# Mutating a minibinder against a BLUF domain

The surface covered by the binder consisted of a helix, the edge of the neighbouring β-strand, and nearby loops and charged side chains. It belonged to a BLUF domain-containing protein from Anaerolineales. Every structure and binding outcome described here was computed rather than measured.

Target sequence: MLSIVYASSAVRLFTRSELVDLLEVSHTANNTHGITGMLLYRGGNFIQVIEGENEEVLQLYENIKADPRHKDVTLLTQDPITTRQFPDWSMGFRNLDKMTEEELAGYSDFLDNDFSPAFFKDKPTRAYILLLSFKDSMTD

Starting binder, 79 residues: MSQRERLFKEFMSILKEYLPDFDVVYANWILKDGRYYFSFLYEGDDNEFKARLSAIEGSEEEAEEAIERLKERLEEALS

In silico complex, binder last:
């Protein structure tokens, strides 16, 4: 299996209905292709981890790069895996623009910084740690 | 199309109909021990709504009941 973490920017800010549509389409595609992962959104920027069979993950990543709604698609990590880190998540999603003050206190080092692909290109492990931390906090 | 996919599509259709002016805060789709969960937190101007639905994989009766309960909760919350 393969794990890919990438960052990207929206060409323009997503409306609320566009975010909901993105989640629906992404979930359906992931479920169809046996892909699991987590998607974070902040101010028009995305960080995502995707896990699954090698060819399925690589094909999804190529489709993401071809999507005209995204730009600056930047590969952060690509690692072979034997065990999924997000095995129960066909898709997890968090809108970080909607974090409470209490939640922000635990993530200030990540969220006071630029959330762009360029920012994470030199800090790929930081992006992955952030994704993992929201996995643990979203299991209610 | 699997039961999970049919139920997910119906779940999303209901949320789009009832919560068009709410923002999605988080969304999870979880499959664990033969049970699946769709869990969304939506935020409006003055309120929030946690849209949660679960069913045992393969049980159409439980899936239908889950949809009815979701609609009832939405109607009560938005009345």
């Amino acid at each position: 299996m393969l794990s890919i973490v990438y960052a990207s920017s929206a060409v323009r800010l997503f409306t609320r209905s566009e975010l909901v549509d993105l989640l629906e389409v992404s979930h359906t595609a992931n479920n169809t292709h046996g892909i699991t992962g987590m998607l974070l959104y902040r101010g028009g920027n995305f960080i995502q981890v995707i896990e699954g069979e090698n060819e399925e993950v690589l094909q999804l990543y190529e489709n993401i790069k071809a999507d005209p709604r995204h730009k600056d698609v930047t590969l952060l990590t690509q690692d072979p895996i034997t065990t999924r880190q997000f095995p129960d998540w066909s898709m997890g999603f968090r809108n970080l623009d909607k974090m409470t003050e209490e939640e922000l206190a635990g993530y200030s080092d990540f969220l006071d910084n630029d959330f762009s692909p360029a920012f994470f290109k030199d800090k790929p492990t930081r992006a992955y740690i952030l994704l993992l931390s929201f996995k643990d906090s979203m299991t209610d | 199309m699997s039961q999970r996919e049919r139920l997910f599509k119906e779940f999303m259709s209901i949320l789009k109909e009832y919560l068009p002016d709410f923002d999605v805060v988080y969304a999870n789709w979880i499959l664990k021990d033969g049970r699946y969960y769709f869990s969304f937190l939506y935020e409006g101007d003055d309120n929030e709504f946690k849209a949660r639905l679960s069913a045992i994989e393969g049980s159409e009766e439980e899936a239908e009941e889950a949809i009815e309960r979701l609609k009832e909760r939405l109607e009560e919350a938005l009345s």

In the starting model, the binder's first helix lay against the target helix around Val20, Glu24 and His27. Its first strand paired with the target backbone between Asp88 and Asn95. Each trial compared a variant with the parent sequence, meaning the best design up to that point.

## Trial 1: Leu31Lys/Leu41Lys

For Leu31Lys/Leu41Lys, predicted binding to the target was higher. Binder position 31, in the first strand, kept its backbone hydrogen bond with target Asp88. In the second strand, Leu41 had made no lasting contact, whereas Lys41 formed a salt bridge with target Glu103. Binder Val25 also gained packing on target Met99, although salt bridges from binder Glu43 and Lys50 disappeared. The new charge pair may have helped, but neither mutation was tested alone. Both were carried forward.

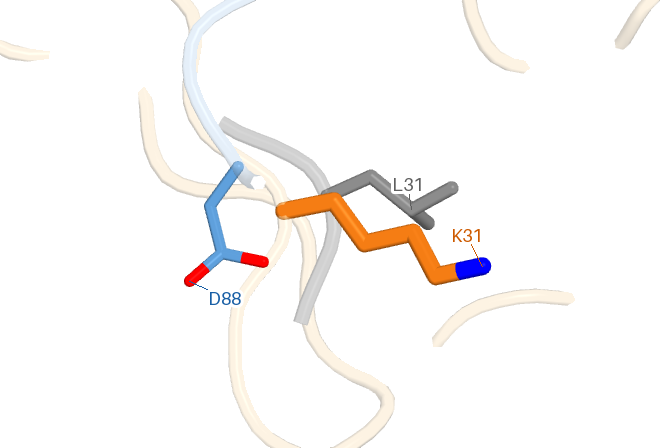
Leu31Lys beside target Asp88, with the old side chain in gray, the new one in orange and target residues in blue. These views use one predicted model apiece and draw its polar contacts as dashes; the text goes by what most predictions agree on, which may be fewer bonds.

## Trial 2: Asn28Asp

The Asn28Asp variant was set against the parent sequence, and its predicted binding was superior. In the binder's first strand, Asn28 had rested on target Trp89 and hydrogen-bonded to target Arg94. Aspartate formed a salt bridge with that arginine and leaned on target Met138. Adding a complementary charge with almost no change in size probably explained the gain. Asp28 was kept.

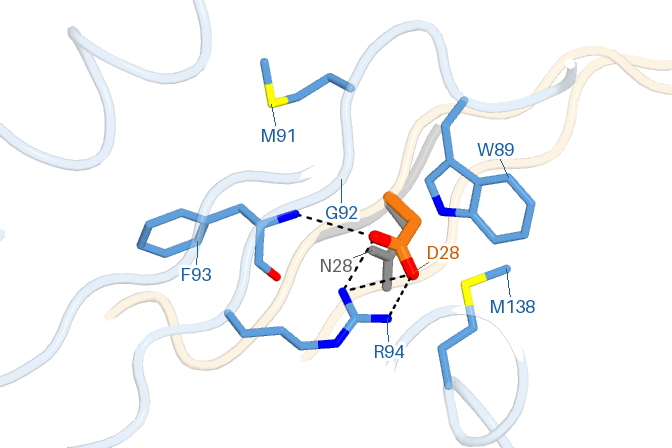
Asn28Asp with target Trp89, Arg94 and Met138.

## Trial 3: Val25Leu

The computed outcome of Val25Leu for engagement of the target was a large loss. Binder Val25 had joined the strand pairing at target Asn95 while touching target Lys98 and Met99. With leucine, no reliable bound arrangement emerged. Valine branches at its β-carbon, which suits strands, and the longer leucine may have fitted this spot poorly. Valine stayed.

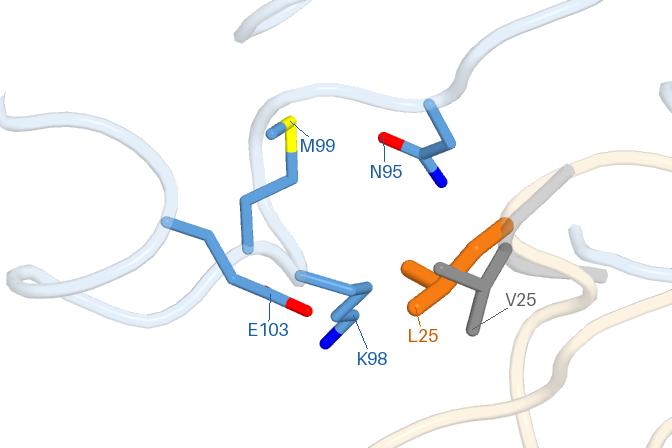
Val25Leu near target Asn95, Lys98 and Met99.

## Trial 4: Tyr26Pro

Taken alone, Tyr26Pro was expected to bind far less tightly than the parent sequence. Binder Tyr26 had lain against target Arg94, and the variant could not be placed on the target with confidence. Proline removed the aromatic ring and restricted the backbone within the pairing strand, either of which could have been costly. It was discarded.

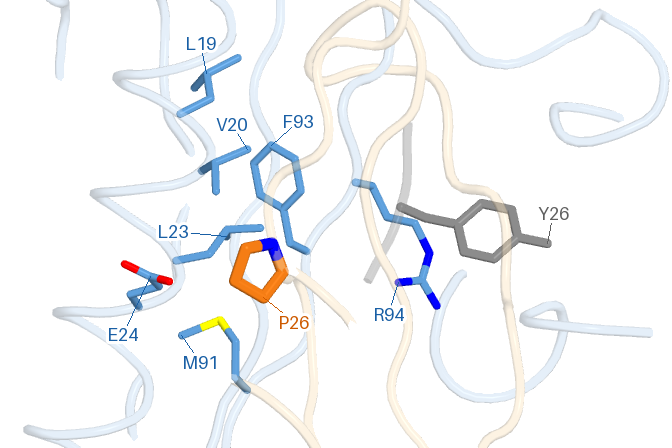
Tyr26Pro laid onto the earlier design's pose, near target Phe93 and Arg94.

## Trial 5: Phe8Tyr/Glu43Gly

For Phe8Tyr/Glu43Gly, modelled binding was much lower. In the binder's first helix, Tyr8 touched target Glu24 and His27 as phenylalanine had. Glycine in the second strand removed only a faint contact with target Lys98. Elsewhere, binder Lys16 lost its packing on target Val20 and its salt bridge with target Glu24. This trial could not divide the blame, and neither mutation was kept.

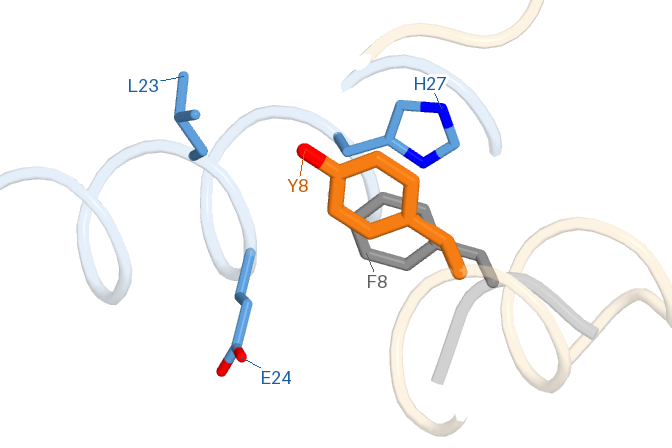
Phe8Tyr with target Leu23, Glu24 and His27.

## Trial 6: Phe8Tyr

Compared with the parent sequence, the Phe8Tyr variant proved far inferior in predicted binding. Binder Tyr8 still touched target His27 but no longer Glu24, and the backbone hydrogen bond between binder Trp29 and target Ser90 was lost. The added hydroxyl was thus enough to cause a large loss, perhaps because the space between the helices could not accommodate a polar tip. Phenylalanine remained.

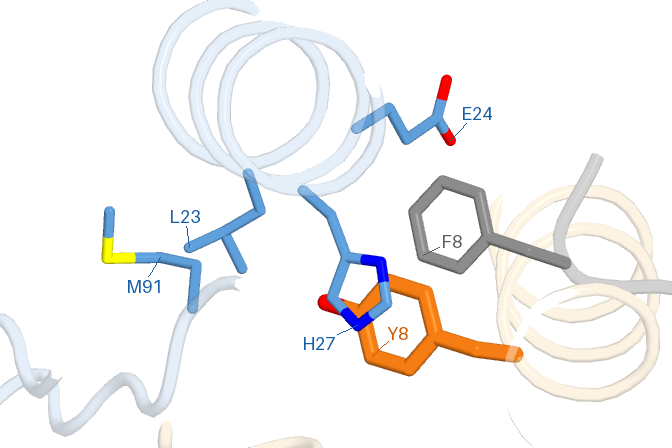
Phe8Tyr with target Glu24, His27 and Met91.

## Trial 7: Ile30Met

The predicted outcome of Ile30Met was an improvement in target engagement. In the binder's first strand, Ile30 had contacted target Asp88, Trp89 and Met138, while methionine contacted only Asp88 and Trp89. Binder Asp28 gained a hydrogen bond to target Trp89, and binder Val24 gained one to target Asn95 while losing touch with target Val20. The flexible side chain may have let the strand settle better. Met30 entered the parent sequence.

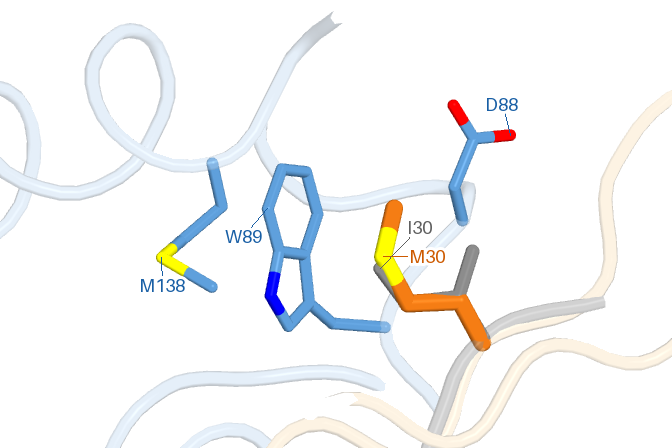
Ile30Met with target Asp88, Trp89 and Met138.

## Trial 8: Met30Gly

On its own, Met30Gly was predicted to bind less tightly than the parent sequence. Where binder Met30 had nestled against target Asp88 and Trp89, glycine only grazed them. Hydrogen bonds from binder Asp28 to target Trp89 and from binder Arg4 to target Ser90 also vanished. The site seemed to need a side chain to cover it, and methionine was retained.

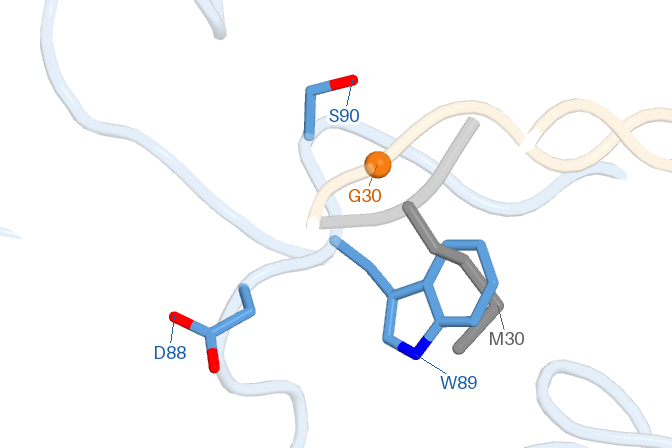
Met30Gly with target Asp88, Trp89 and Ser90.

## Trial 9: Val25Ile

For Val25Ile, computed binding was lower. Binder Ile25 preserved valine's backbone bond with target Asn95 and its packing on target Lys98 and Met99, so the contacts did not explain the loss. Together with the leucine result, it suggested little room for an extra carbon, even with β-branching preserved. Val25 stayed.

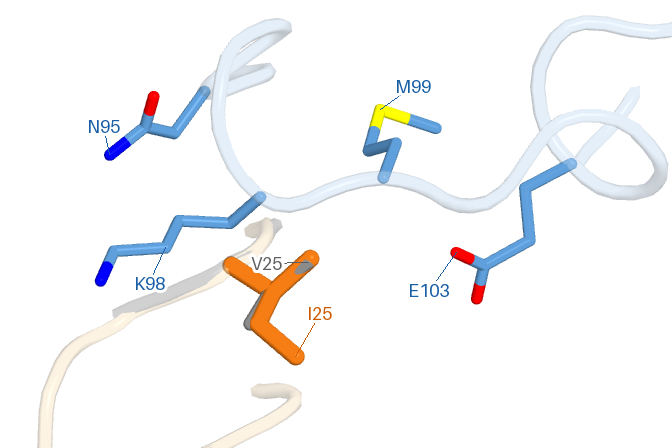
Val25Ile with target Asn95, Lys98 and Met99.

## Trial 10: Arg4Gln/Glu5Asp/Tyr26Arg/Trp29Tyr

Set against the parent sequence, Arg4Gln/Glu5Asp/Tyr26Arg/Trp29Tyr was far inferior in modelled binding. In the binder's helix, Gln4 lost arginine's hydrogen bonds to target Asn31 and Ser90, and the shorter Asp5 no longer reached target Thr28. In its strand, Tyr29 preserved the backbone pairing and added contact with target Leu23 and Met91, but Arg26 brought a positive charge close to target Arg94. Repulsion and lost hydrogen bonds were both plausible causes. The whole set was dropped.

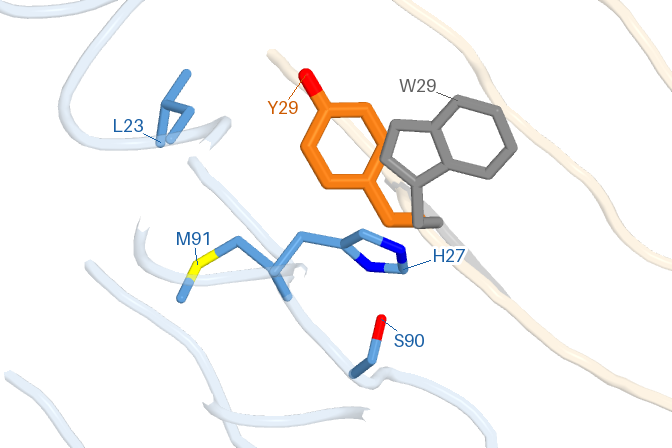
Trp29Tyr with target Leu23, His27, Ser90 and Met91.

## Trial 11: Met12His

Met12His produced a large loss in predicted engagement. In the binder's helix, Met12 had rested on target Glu24. Histidine kept that contact, touched target Leu23 and hydrogen-bonded to target His27, but the binder strand lost hydrogen bonds to target Trp89 and Ser90. A rigid polar ring may have disturbed the fit more than its new contacts could repay. Met12 was retained.

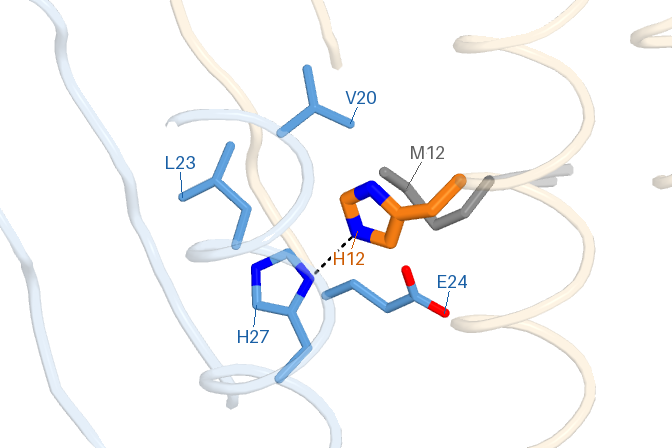
Met12His with target Leu23, Glu24 and His27.

## Trial 12: Arg4Leu/Val25Glu/Tyr26Ile/Ala27Thr

Taken together, Arg4Leu/Val25Glu/Tyr26Ile/Ala27Thr was expected to bind far less tightly than the parent sequence. No trustworthy complex was obtained. Binder Arg4 had hydrogen-bonded to target Asn31 and Ser90, while binder residues 25 to 27 had run alongside target Phe93 to Asn95. Enlarging Val25 had already proved costly, making glutamate a suspect, though an unproven one. None of the mutations was kept.

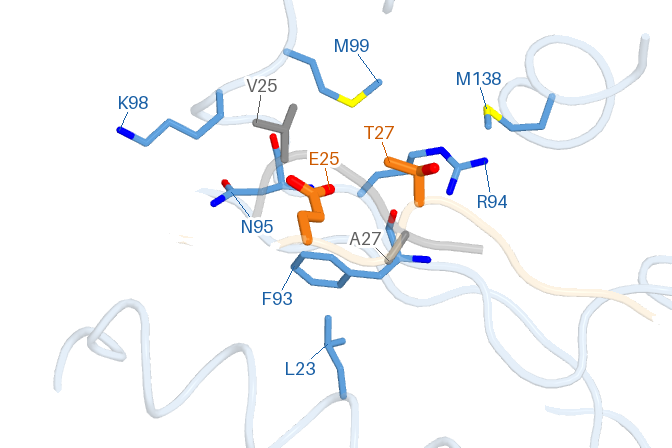
Val25Glu and Ala27Thr laid onto the earlier design's pose, near target Phe93, Asn95 and Lys98.

## Trial 13: Phe8Tyr/Asp28Pro/Lys32Tyr/Lys41Asn

For Phe8Tyr/Asp28Pro/Lys32Tyr/Lys41Asn, predicted binding was much lower. Again the binder found no convincing position. The mutations removed the charges that binder Asp28 and Lys41 had paired with target Arg94 and Glu103, and replaced the lysine touching target Asp88. They also put proline in the pairing strand and repeated the unfavourable tyrosine at binder position 8. With so many possible causes, none could be singled out, and the parent sequence stood.

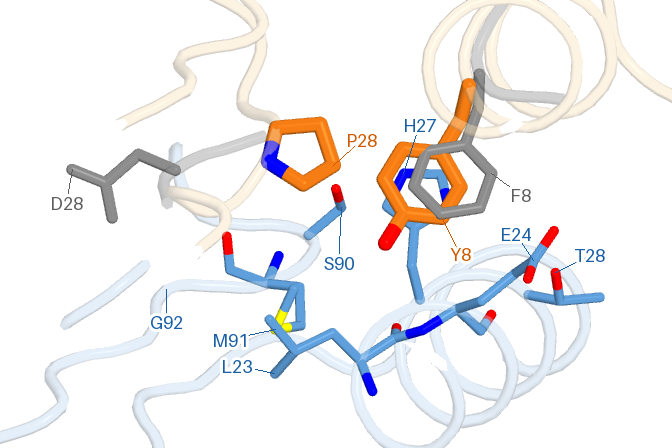
Asp28Pro and Phe8Tyr laid onto the earlier design's pose, near target Glu24, His27 and Met91.

## Trial 14: Asp23Tyr

The Asp23Tyr variant, compared with the parent sequence, showed inferior computed binding. At the start of the binder's first strand, Asp23 had formed salt bridges with target Arg16 and Lys98. Tyrosine touched both but offered no negative charge, which probably accounted for the loss. Aspartate stayed.

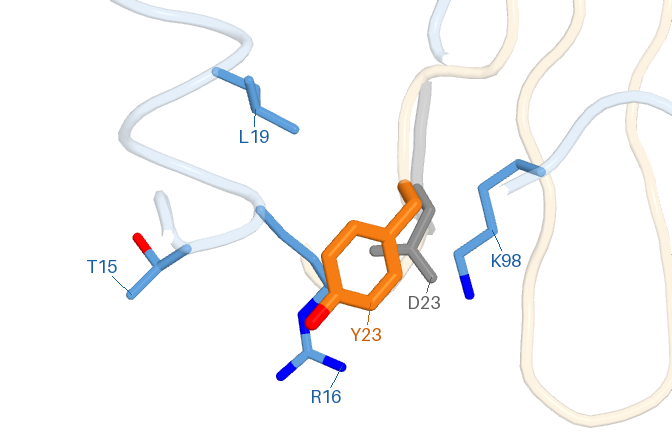
Asp23Tyr with target Arg16 and Lys98.

## Trial 15: Arg4Glu/Lys16Arg/Ala27Ile/Trp29Met

The modelled outcome of Arg4Glu/Lys16Arg/Ala27Ile/Trp29Met was an improvement in engagement. Binder Glu4 hydrogen-bonded to target His27 and Ser90, where arginine had bonded to Asn31 and Ser90. Binder Arg16 preserved lysine's salt bridges with target Asp21 and Glu24, and binder Ile27 and Met29 maintained the strand pairing. Binder Ser2 gained a hydrogen bond to target Asn31, and binder Phe8 reached target Met91, possibly using room vacated by tryptophan. No single mutation could be credited, and all four were carried forward.

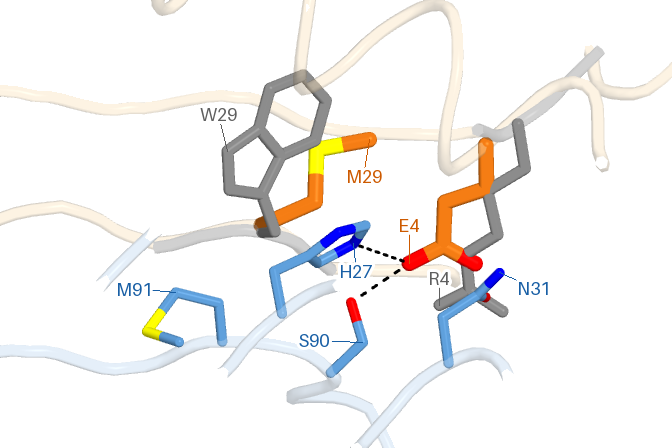
Trp29Met and Arg4Glu with target His27, Asn31, Ser90 and Met91.

## Trial 16: Phe8Leu/Arg52Asp

As a pair, Phe8Leu/Arg52Asp was predicted to bind far less tightly than the parent sequence. Binder Phe8 had spanned target Glu24, His27 and Met91, but leucine reached only His27, and binder Glu4 lost its hold on that histidine. In the binder's third strand, Asp52 gave up arginine's marginal contact with the target's tail. Poorer filling at position 8 seemed the likelier cause, although it was not isolated. Both mutations were dropped.

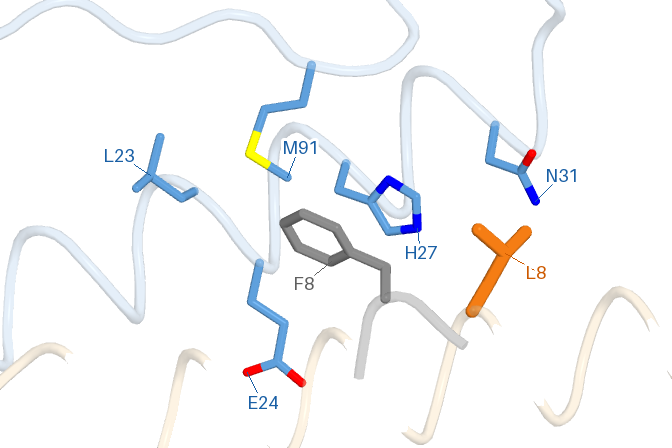
Phe8Leu with target Glu24, His27 and Met91.

## Trial 17: Met30Pro

For Met30Pro, expected binding was much lower. Binder Pro30 touched target Asp88, Trp89 and Met138, as methionine had in the parent sequence. However, binder Asp28 lost its hydrogen bond to target Trp89, and binder Phe8 and Met12 lost contact with target Met91 and Glu24, respectively. Proline may have distorted the strand and shifted the helix with it. Met30 remained.

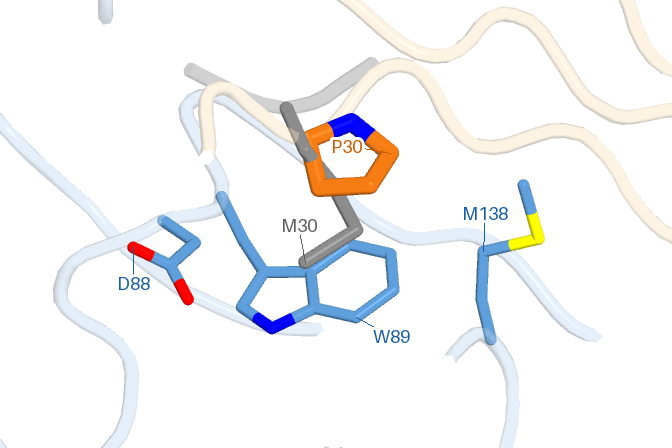
Met30Pro with target Asp88, Trp89 and Met138.

## The final design

The best design came from trial 15 and carried Arg4Glu/Lys16Arg/Ala27Ile/Asn28Asp/Trp29Met/Ile30Met/Leu31Lys/Leu41Lys. Its predicted binding was far better than that of the starting binder, and its interface was modelled with confidence.

Final sequence: MSQEERLFKEFMSILREYLPDFDVVYIDMMKKDGRYYFSFKYEGDDNEFKARLSAIEGSEEEAEEAIERLKERLEEALS

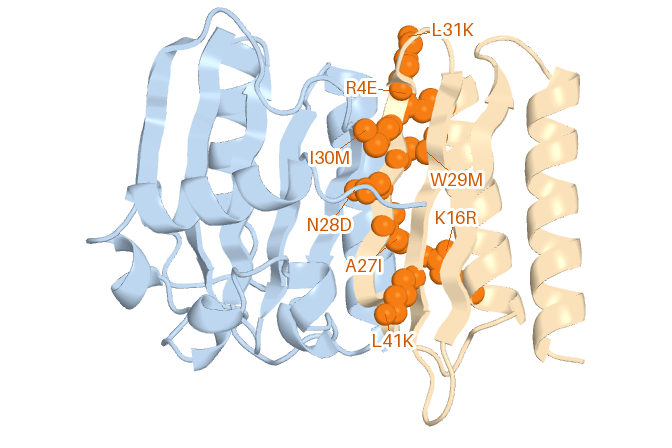
The final complex, with the target in pale blue, the binder in pale orange and side chains that differ from the start as orange spheres.

## What this target wants from a binder

The predictions favoured a binder strand paired with the target from Asp88 to Asn95, through the backbone of binder positions 25, 27, 29 and 31. Compact valine suited position 25, and flexible methionine suited position 30, beside target Trp89. Tyr26 was never replaced with benefit. On the binder's helix, the models preferred nonpolar Phe8 and Met12 against the target surface around Glu24 and His27.

They also favoured complementary charges, most clearly binder Asp23 facing target Arg16 and Lys98, and binder Asp28 facing target Arg94. Binder Lys41 opposite target Glu103, Arg16 opposite target Asp21 and Glu24, and Glu4 beside target His27 were supported only as members of combined mutations.

The changes to avoid, by these predictions, were proline in the pairing strand, a larger side chain at binder position 25, glycine at 30, polar rings at 8 or 12, and loss of the negative charge at 23.